The site on this inorganic diphosphatase from Bacillota poses a mixed chemical problem. Part of it is helix, where polar side chains lie among small nonpolar ones, and part is loop, where hydrophobic residues sit beside exposed backbone. A binder must cover the nonpolar patches while replacing any hydrogen bonds to water that it displaces. The binder here is a nanobody, numbered sequentially along its chain. All structures are computed models, and the binding outcomes are predictions drawn from them, not measurements.

Target sequence: MKSYLGKTVDIRIDRPIGSTHPKYPGLSYPVNYGYIPNVLGGDGEELDVYLLGVNEPVTEYKGKIIGIAHREDDVEDKLVAASVDLTFTKEHIEQAIRFQEKYYKTTVEVLK

Starting nanobody: EVQLVESGGGLVQAGGSLRLSCVASGITISNHSMAWYRQPPGNERDWVATIVRGRLNYADSVKGRFTVSRDNAKNTLYLQMNSLEPEDTATYYCWDFLQVIWGQGTLVTVSS

Folding the sequences together gives this model.
Amino acid sequence: MKSYLGKTVDIRIDRPIGSTHPKYPGLSYPVNYGYIPNVLGGDGEELDVYLLGVNEPVTEYKGKIIGIAHREDDVEDKLVAASVDLTFTKEHIEQAIRFQEKYYKTTVEVLK
Amino acid sequence: EVQLVESGGGLVQAGGSLRLSCVASGITISNHSMAWYRQPPGNERDWVATIVRGRLNYADSVKGRFTVSRDNAKNTLYLQMNSLEPEDTATYYCWDFLQVIWGQGTLVTVSS
């Protein structure tokens, strides 16, 4: 996972801003959320990515990995991306993803 | 530069009402995913309410008493707080998910 920090990746957005969470139907995605195509995580599924700082719903984005959400109670970490010129503090990243991460025991690692 | 500035806080007796404003400058917030949080004295920030493309969600502790609205012409997010209780005493913050920024906060004190 740490090898992704600072790398630019192609992201496919399957949960754009405003879409409904598949598990928590009262929850809408306040940010774009997607995955890195053809890259599998520890559970054999594609790596999920939060996309921050993009103010419109999108279907794809080329972004820089600026953080990792480490889920202690899950086998799969999630990545956090933004445009190549943006960074956010650990605290701001934690806040931006808390809408979904509040259901897990998550700690955030940021790009220095 | 983008800023969120909360106002409308103050001292109010239990059972009273207040309306908080979060005025955005430097960006238009009309379709932004946004939230209200509060930080009671000596405690962590607690989620209060979220708006995503017109869908509203509230913490159980405030349902039926607090209402979020947005005035696009004034570029302002509101929190209407009715039937205030001493437990509502906190600094109230607005959050913009898309800009990934906090407001400055406004203090609400509810006396018994």

In the starting model, CDR1 and CDR2 face the target's loops, framework residues meet its helical Q95, and CDR3 spans both regions. Each trial edits the parent sequence, meaning the best design so far.

## Trial 1: V52S/F97I

Compared with the parent sequence, V52S/F97I shows a large loss of predicted affinity. Binder V52 in CDR2 rests against target S28 and P30, while F97 in CDR3 covers target P30, V31 and A96. The variant cannot be placed reliably. Both edits remove nonpolar surface around the proline, a plausible cause, but their effects cannot be separated.

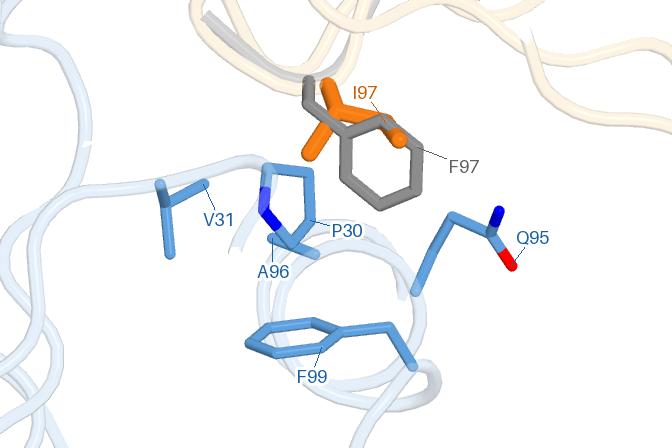
F97I overlaid on the parent pose near target P30, V31 and A96, with the old side chain gray, the new one orange and target residues blue. These views use one predicted model apiece and draw its polar contacts as dashes; the text counts only contacts that most of the models share.

## Trial 2: L98V

Consider L98V, which is predicted to improve binding and is carried forward. The shorter CDR3 side chain gives up target I17 but keeps target N55, and the backbone of binder V100 gains a hydrogen bond to target H92. The benefit may come from how the loop settles.

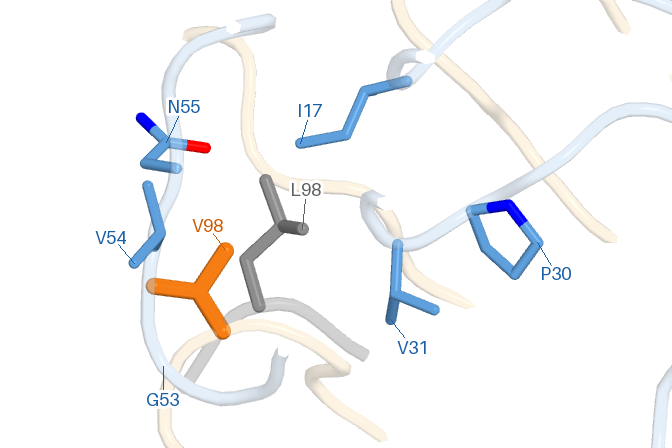
L98V with target I17, V54 and N55.

## Trial 3: R53K

The prediction for R53K is sharply reduced binding. The CDR2 arginine lies against target I17, whereas the lysine variant has no dependable pose. Both residues are cationic, so positive charge alone evidently does not suffice here.

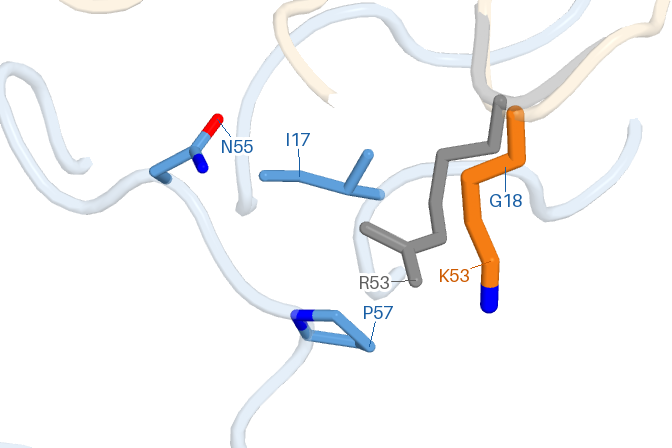
R53K with target I17, G18 and P57.

## Trial 4: V98F/V100L

Against the parent sequence, V98F/V100L is predicted to bind better, and both edits are retained. Binder F98 adds target V54 to its contact with N55. Binder L100 keeps target F88 and H92, including the hydrogen bond, and now reaches A96. Both CDR3 residues probably bury more nonpolar surface, though neither can be credited alone.

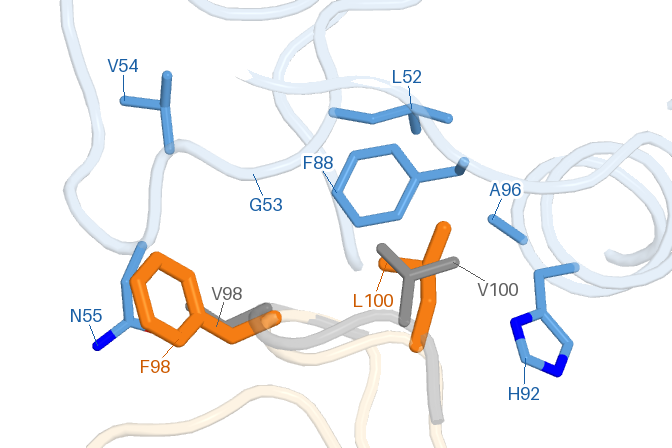
V98F/V100L with target V54, N55, F88, H92 and A96.

## Trial 5: F98L/L100F

The binder carrying F98L/L100F suffers a large drop in computed affinity. Exchanging the ring and the leucine leaves no reliable pose. Since the starting design accommodates leucine at 98, the likelier difficulty is a ring at 100 crowding target F88, H92 and A96, although this trial does not isolate it.

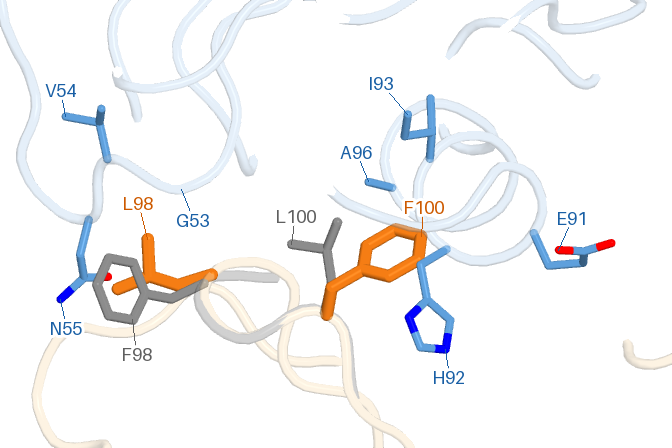
F98L/L100F overlaid on the parent pose near target V54, N55, H92 and A96.

## Trial 6: N31Q/F97L

N31Q/F97L is expected to worsen binding greatly. In the parent, binder N31 in CDR1 only grazes target N55, while F97 covers target P30, V31 and A96. The variant's placement is uncertain. Leucine lacks the ring's flat face, but either edit could be responsible.

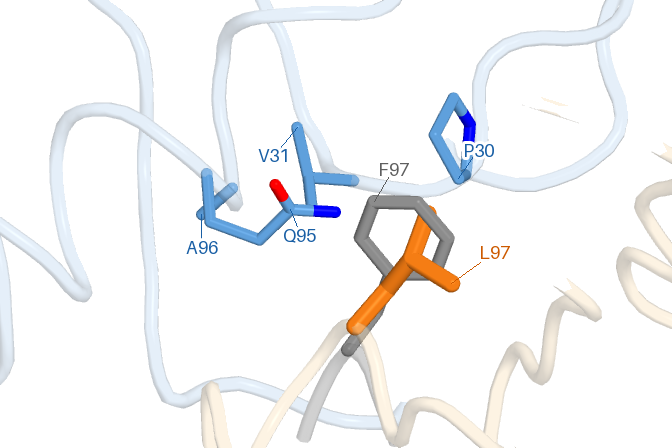
F97L overlaid on the parent pose near target P30, V31 and A96.

## Trial 7: N31Q

For N31Q alone, the prediction is much weaker binding. Glutamine, like asparagine, merely brushes target N55, so the contacts do not explain the loss. This edit could account for the preceding result without any contribution from F97L.

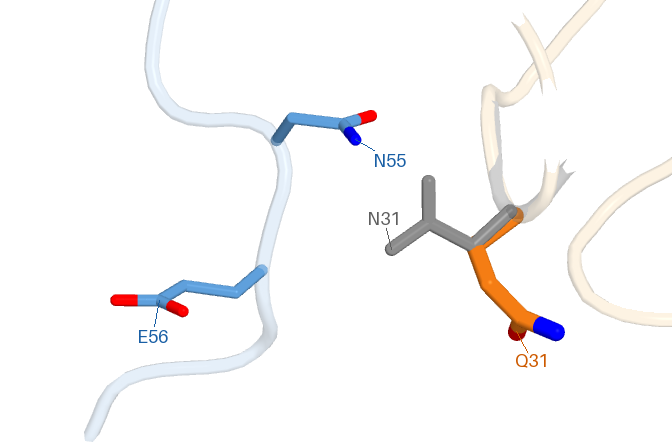
N31Q with target N55 and E56.

## Trial 8: S33D/F97L

Relative to the parent sequence, S33D/F97L is computed to be far worse. Binder S33 in CDR1 touches target P30 and hydrogen bonds to its backbone, but the variant yields no trustworthy pose. Aspartate is normally unable to donate to a backbone carbonyl and is costly to bury, although the lost F97 ring may also matter.

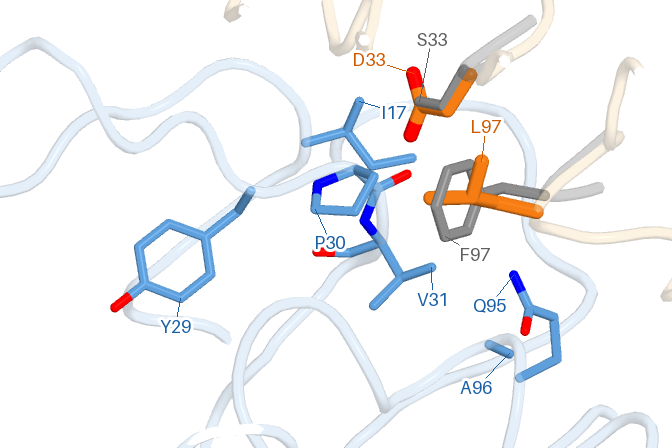
S33D/F97L overlaid on the parent pose near target Y29, P30, V31 and A96.

## Trial 9: Q99I

Q99I brings a gain in predicted affinity and enters the parent sequence. Old and new residues alike make only marginal contact with target F88, leaving the gain unexplained by the interface. A β-branched residue might steady CDR3, but that is conjecture.

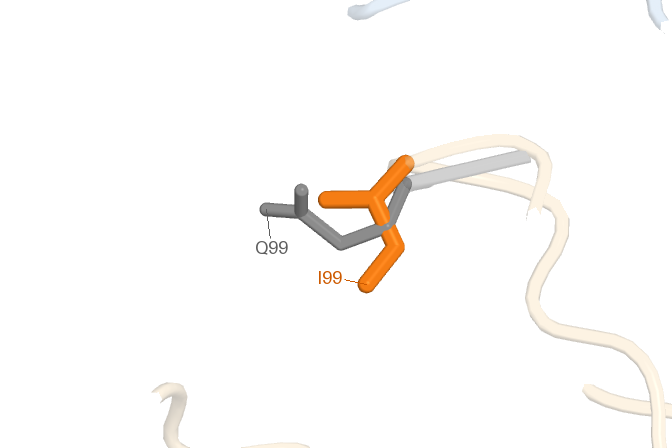
Q99I, with no target residue close enough to be drawn.

## Trial 10: R53K/L100F

Consider R53K/L100F, which is predicted to worsen binding severely. Binder R53 now lies against target I17 and P57, and L100 against the helical region, but the variant cannot be positioned with confidence. Because R53K is already damaging alone, this adds little evidence about phenylalanine at 100.

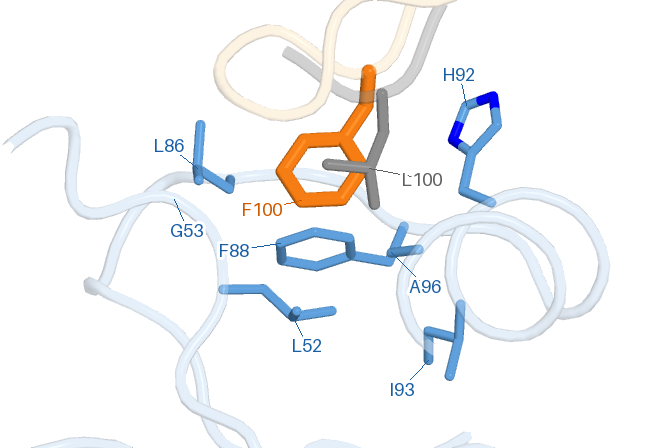
L100F with target L52, F88, H92 and A96.

## Trial 11: R53L

The prediction for R53L is essentially unchanged binding, and the parent keeps arginine. Leucine preserves the contacts with target I17 and P57. These nonpolar partners suggest that packing matters more than charge here, though they do not explain why lysine fares so poorly.

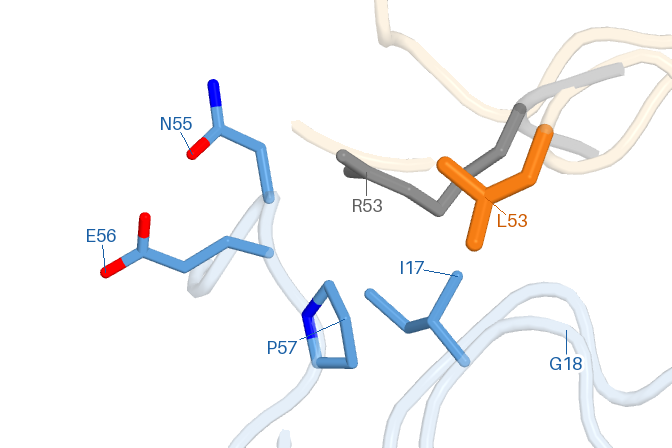
R53L with target I17, G18 and P57.

## Trial 12: R53Q/L100V

Set against the parent sequence, R53Q/L100V is predicted to be far worse. Binder Q53 keeps target I17 but exchanges P57 for G18, and neighbouring V52 loses its contact with I17. Binder V100 retains its hydrogen bond yet falls short of target A96. Thinner nonpolar packing in either region could be responsible.

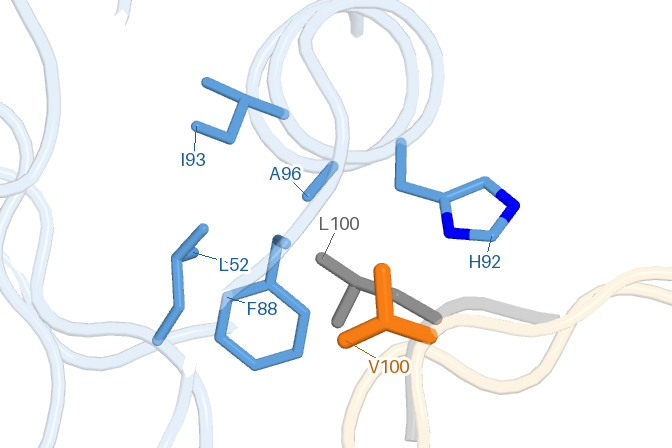
L100V with target F88, H92 and A96.

## Trial 13: V52G

The binder carrying V52G shows a steep loss of modelled affinity. The valine nestles among target I17, S28, Y29 and P30, and without it no convincing pose emerges. Glycine presumably leaves that space empty and may also loosen CDR2.

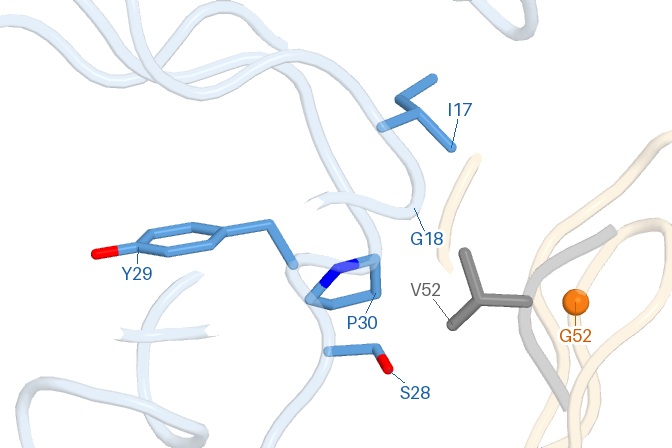
V52G overlaid on the parent pose near target I17, S28, Y29 and P30.

## Trial 14: N57T/I99L

N57T/I99L is expected to leave binding about the same and is not adopted. Binder N57 in CDR2 hydrogen bonds to target G26 and S28, whereas threonine only skims G26. Position 99 stays peripheral. Binder N31 gains a hydrogen bond to target N55, which may offset the loss.

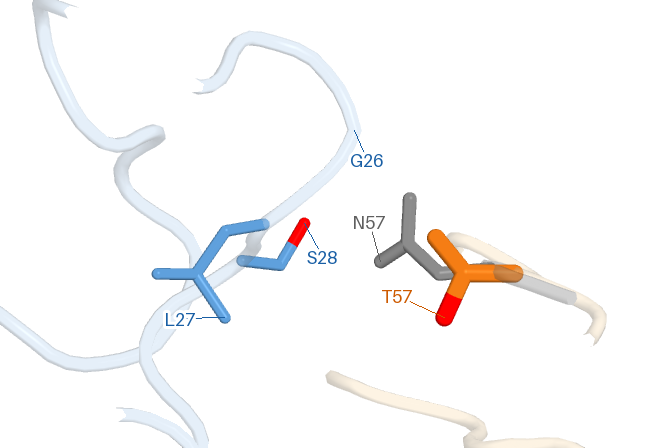
N57T with target G26, L27 and S28.

## Trial 15: V52W

For V52W, the prediction is greatly reduced binding. The valine's contacts with target I17, S28, Y29 and P30 give way to an unreliable pose. Tryptophan is probably too bulky, and together with the glycine result this suggests a space of closely defined size.

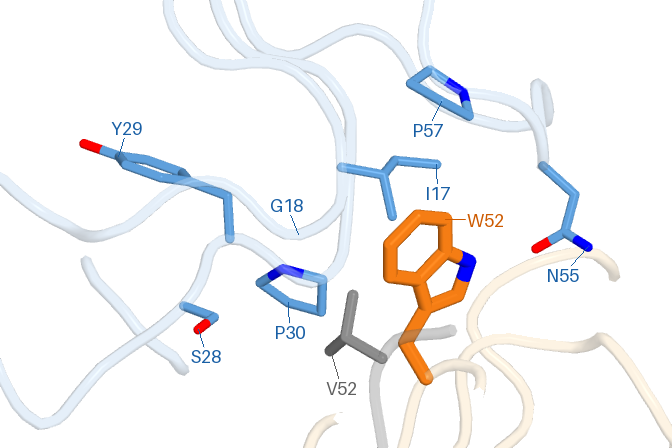
V52W with target I17, S28, Y29 and P30.

## Trial 16: R55K/N57D

Compared with the parent sequence, R55K/N57D is computed to be better and is carried forward. In CDR2, binder K55 preserves arginine's hydrogen bond to the backbone of target G18 and adds packing there. Binder D57 loses the bond to target G26 but keeps those to the backbone and side chain of S28. A carboxylate suits such donors, though the gain cannot be assigned to either edit.

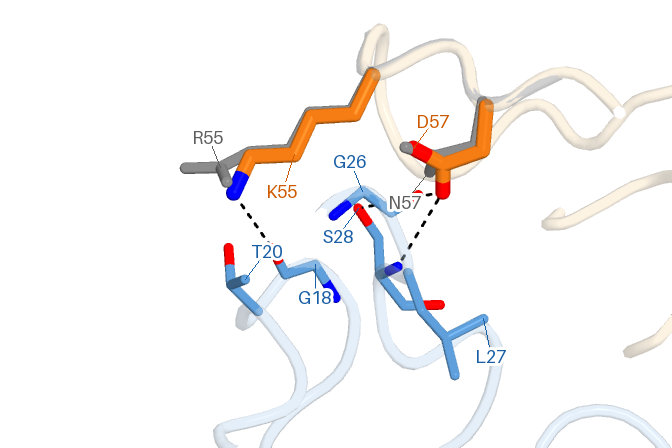
R55K/N57D with target G18, G26, L27 and S28.

## Trial 17: V52M/F98E

V52M/F98E causes a large fall in predicted affinity, with no well-defined pose. Methionine is longer than the valine beside target P30, and glutamate puts a charge where binder F98 covers target G53, V54 and N55. Either crowding or the cost of desolvation could explain the result.

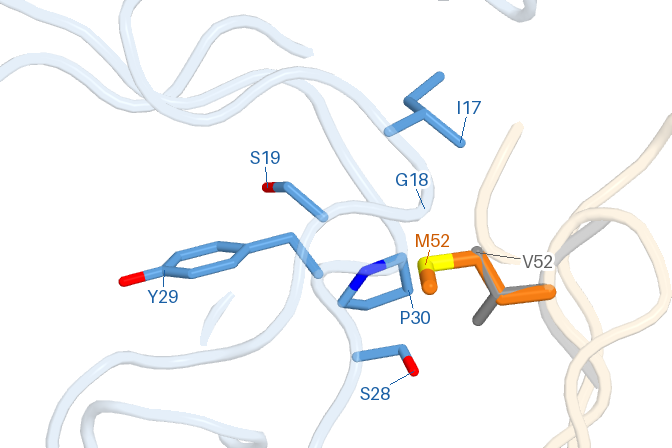
V52M overlaid on the parent pose near target I17, S28, Y29 and P30.

## Trial 18: S33T

Consider S33T, which is predicted to improve binding and is kept. Threonine stays against target P30 but loses serine's hydrogen bond to it, while the backbones of binder T33 and N31 gain bonds to target N55. Binder V52 loses target Y29 and P30, and F97 loses V31. The new bonds appear to outweigh these losses.

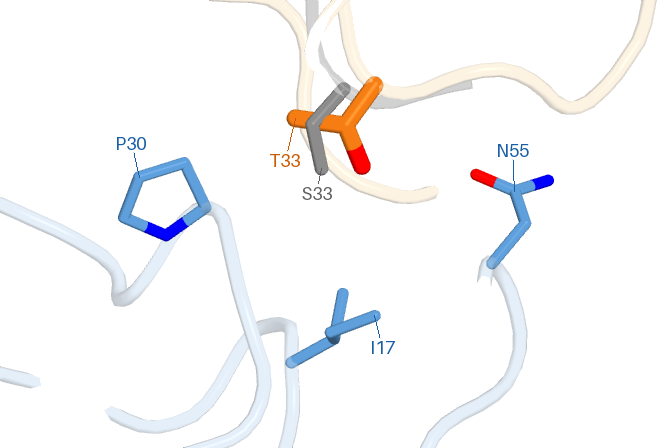
S33T with target I17, P30 and N55.

## What the target asks of a binder

The best design carries S33T/R55K/N57D/L98F/Q99I/V100L. It has a confidently modelled interface and is predicted to bind far better than the starting nanobody.

Final sequence: EVQLVESGGGLVQAGGSLRLSCVASGITISNHTMAWYRQPPGNERDWVATIVRGKLDYADSVKGRFTVSRDNAKNTLYLQMNSLEPEDTATYYCWDFFILIWGQGTLVTVSS

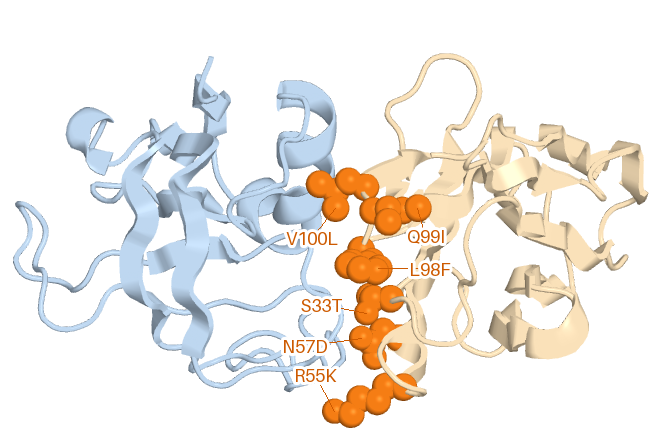
The final complex, with the target pale blue, the binder pale orange and side chains that differ from the start as orange spheres.

The predictions favor a nonpolar CDR3, with phenylalanine at 98 over target G53, V54 and N55, and leucine at 100 among target L52, F88, H92 and A96. Binder F97 bridges target P30 and A96, and every variant replacing it fares poorly, though always alongside another edit. Isoleucine is preferred to glutamine at the peripheral position 99. Binder Y37, W95 and W102 meet target Q95, and E44 forms a salt bridge with target R98, but these positions remain untested.

Along the target's loops, the predictions favor compact hydrogen-bonding residues in CDR1, with binder N31 and T33 engaging target N55. In CDR2 they favor lysine at 55 together with aspartate at 57, facing target G18 and S28 respectively. Position 53 takes arginine or leucine against target I17 and P57, and position 52 is best left as valine despite its reduced contact in the final model.

The edits to avoid on their own evidence are glutamine at 31, glycine or tryptophan at 52, and lysine at 53. Acidic residues at 33 or 98 and phenylalanine at 100 are suspect, though seen only in combination. Overall, the predictions favor closely sized nonpolar side chains over the hydrophobic patches, bordered by hydrogen bonds to the target's loops.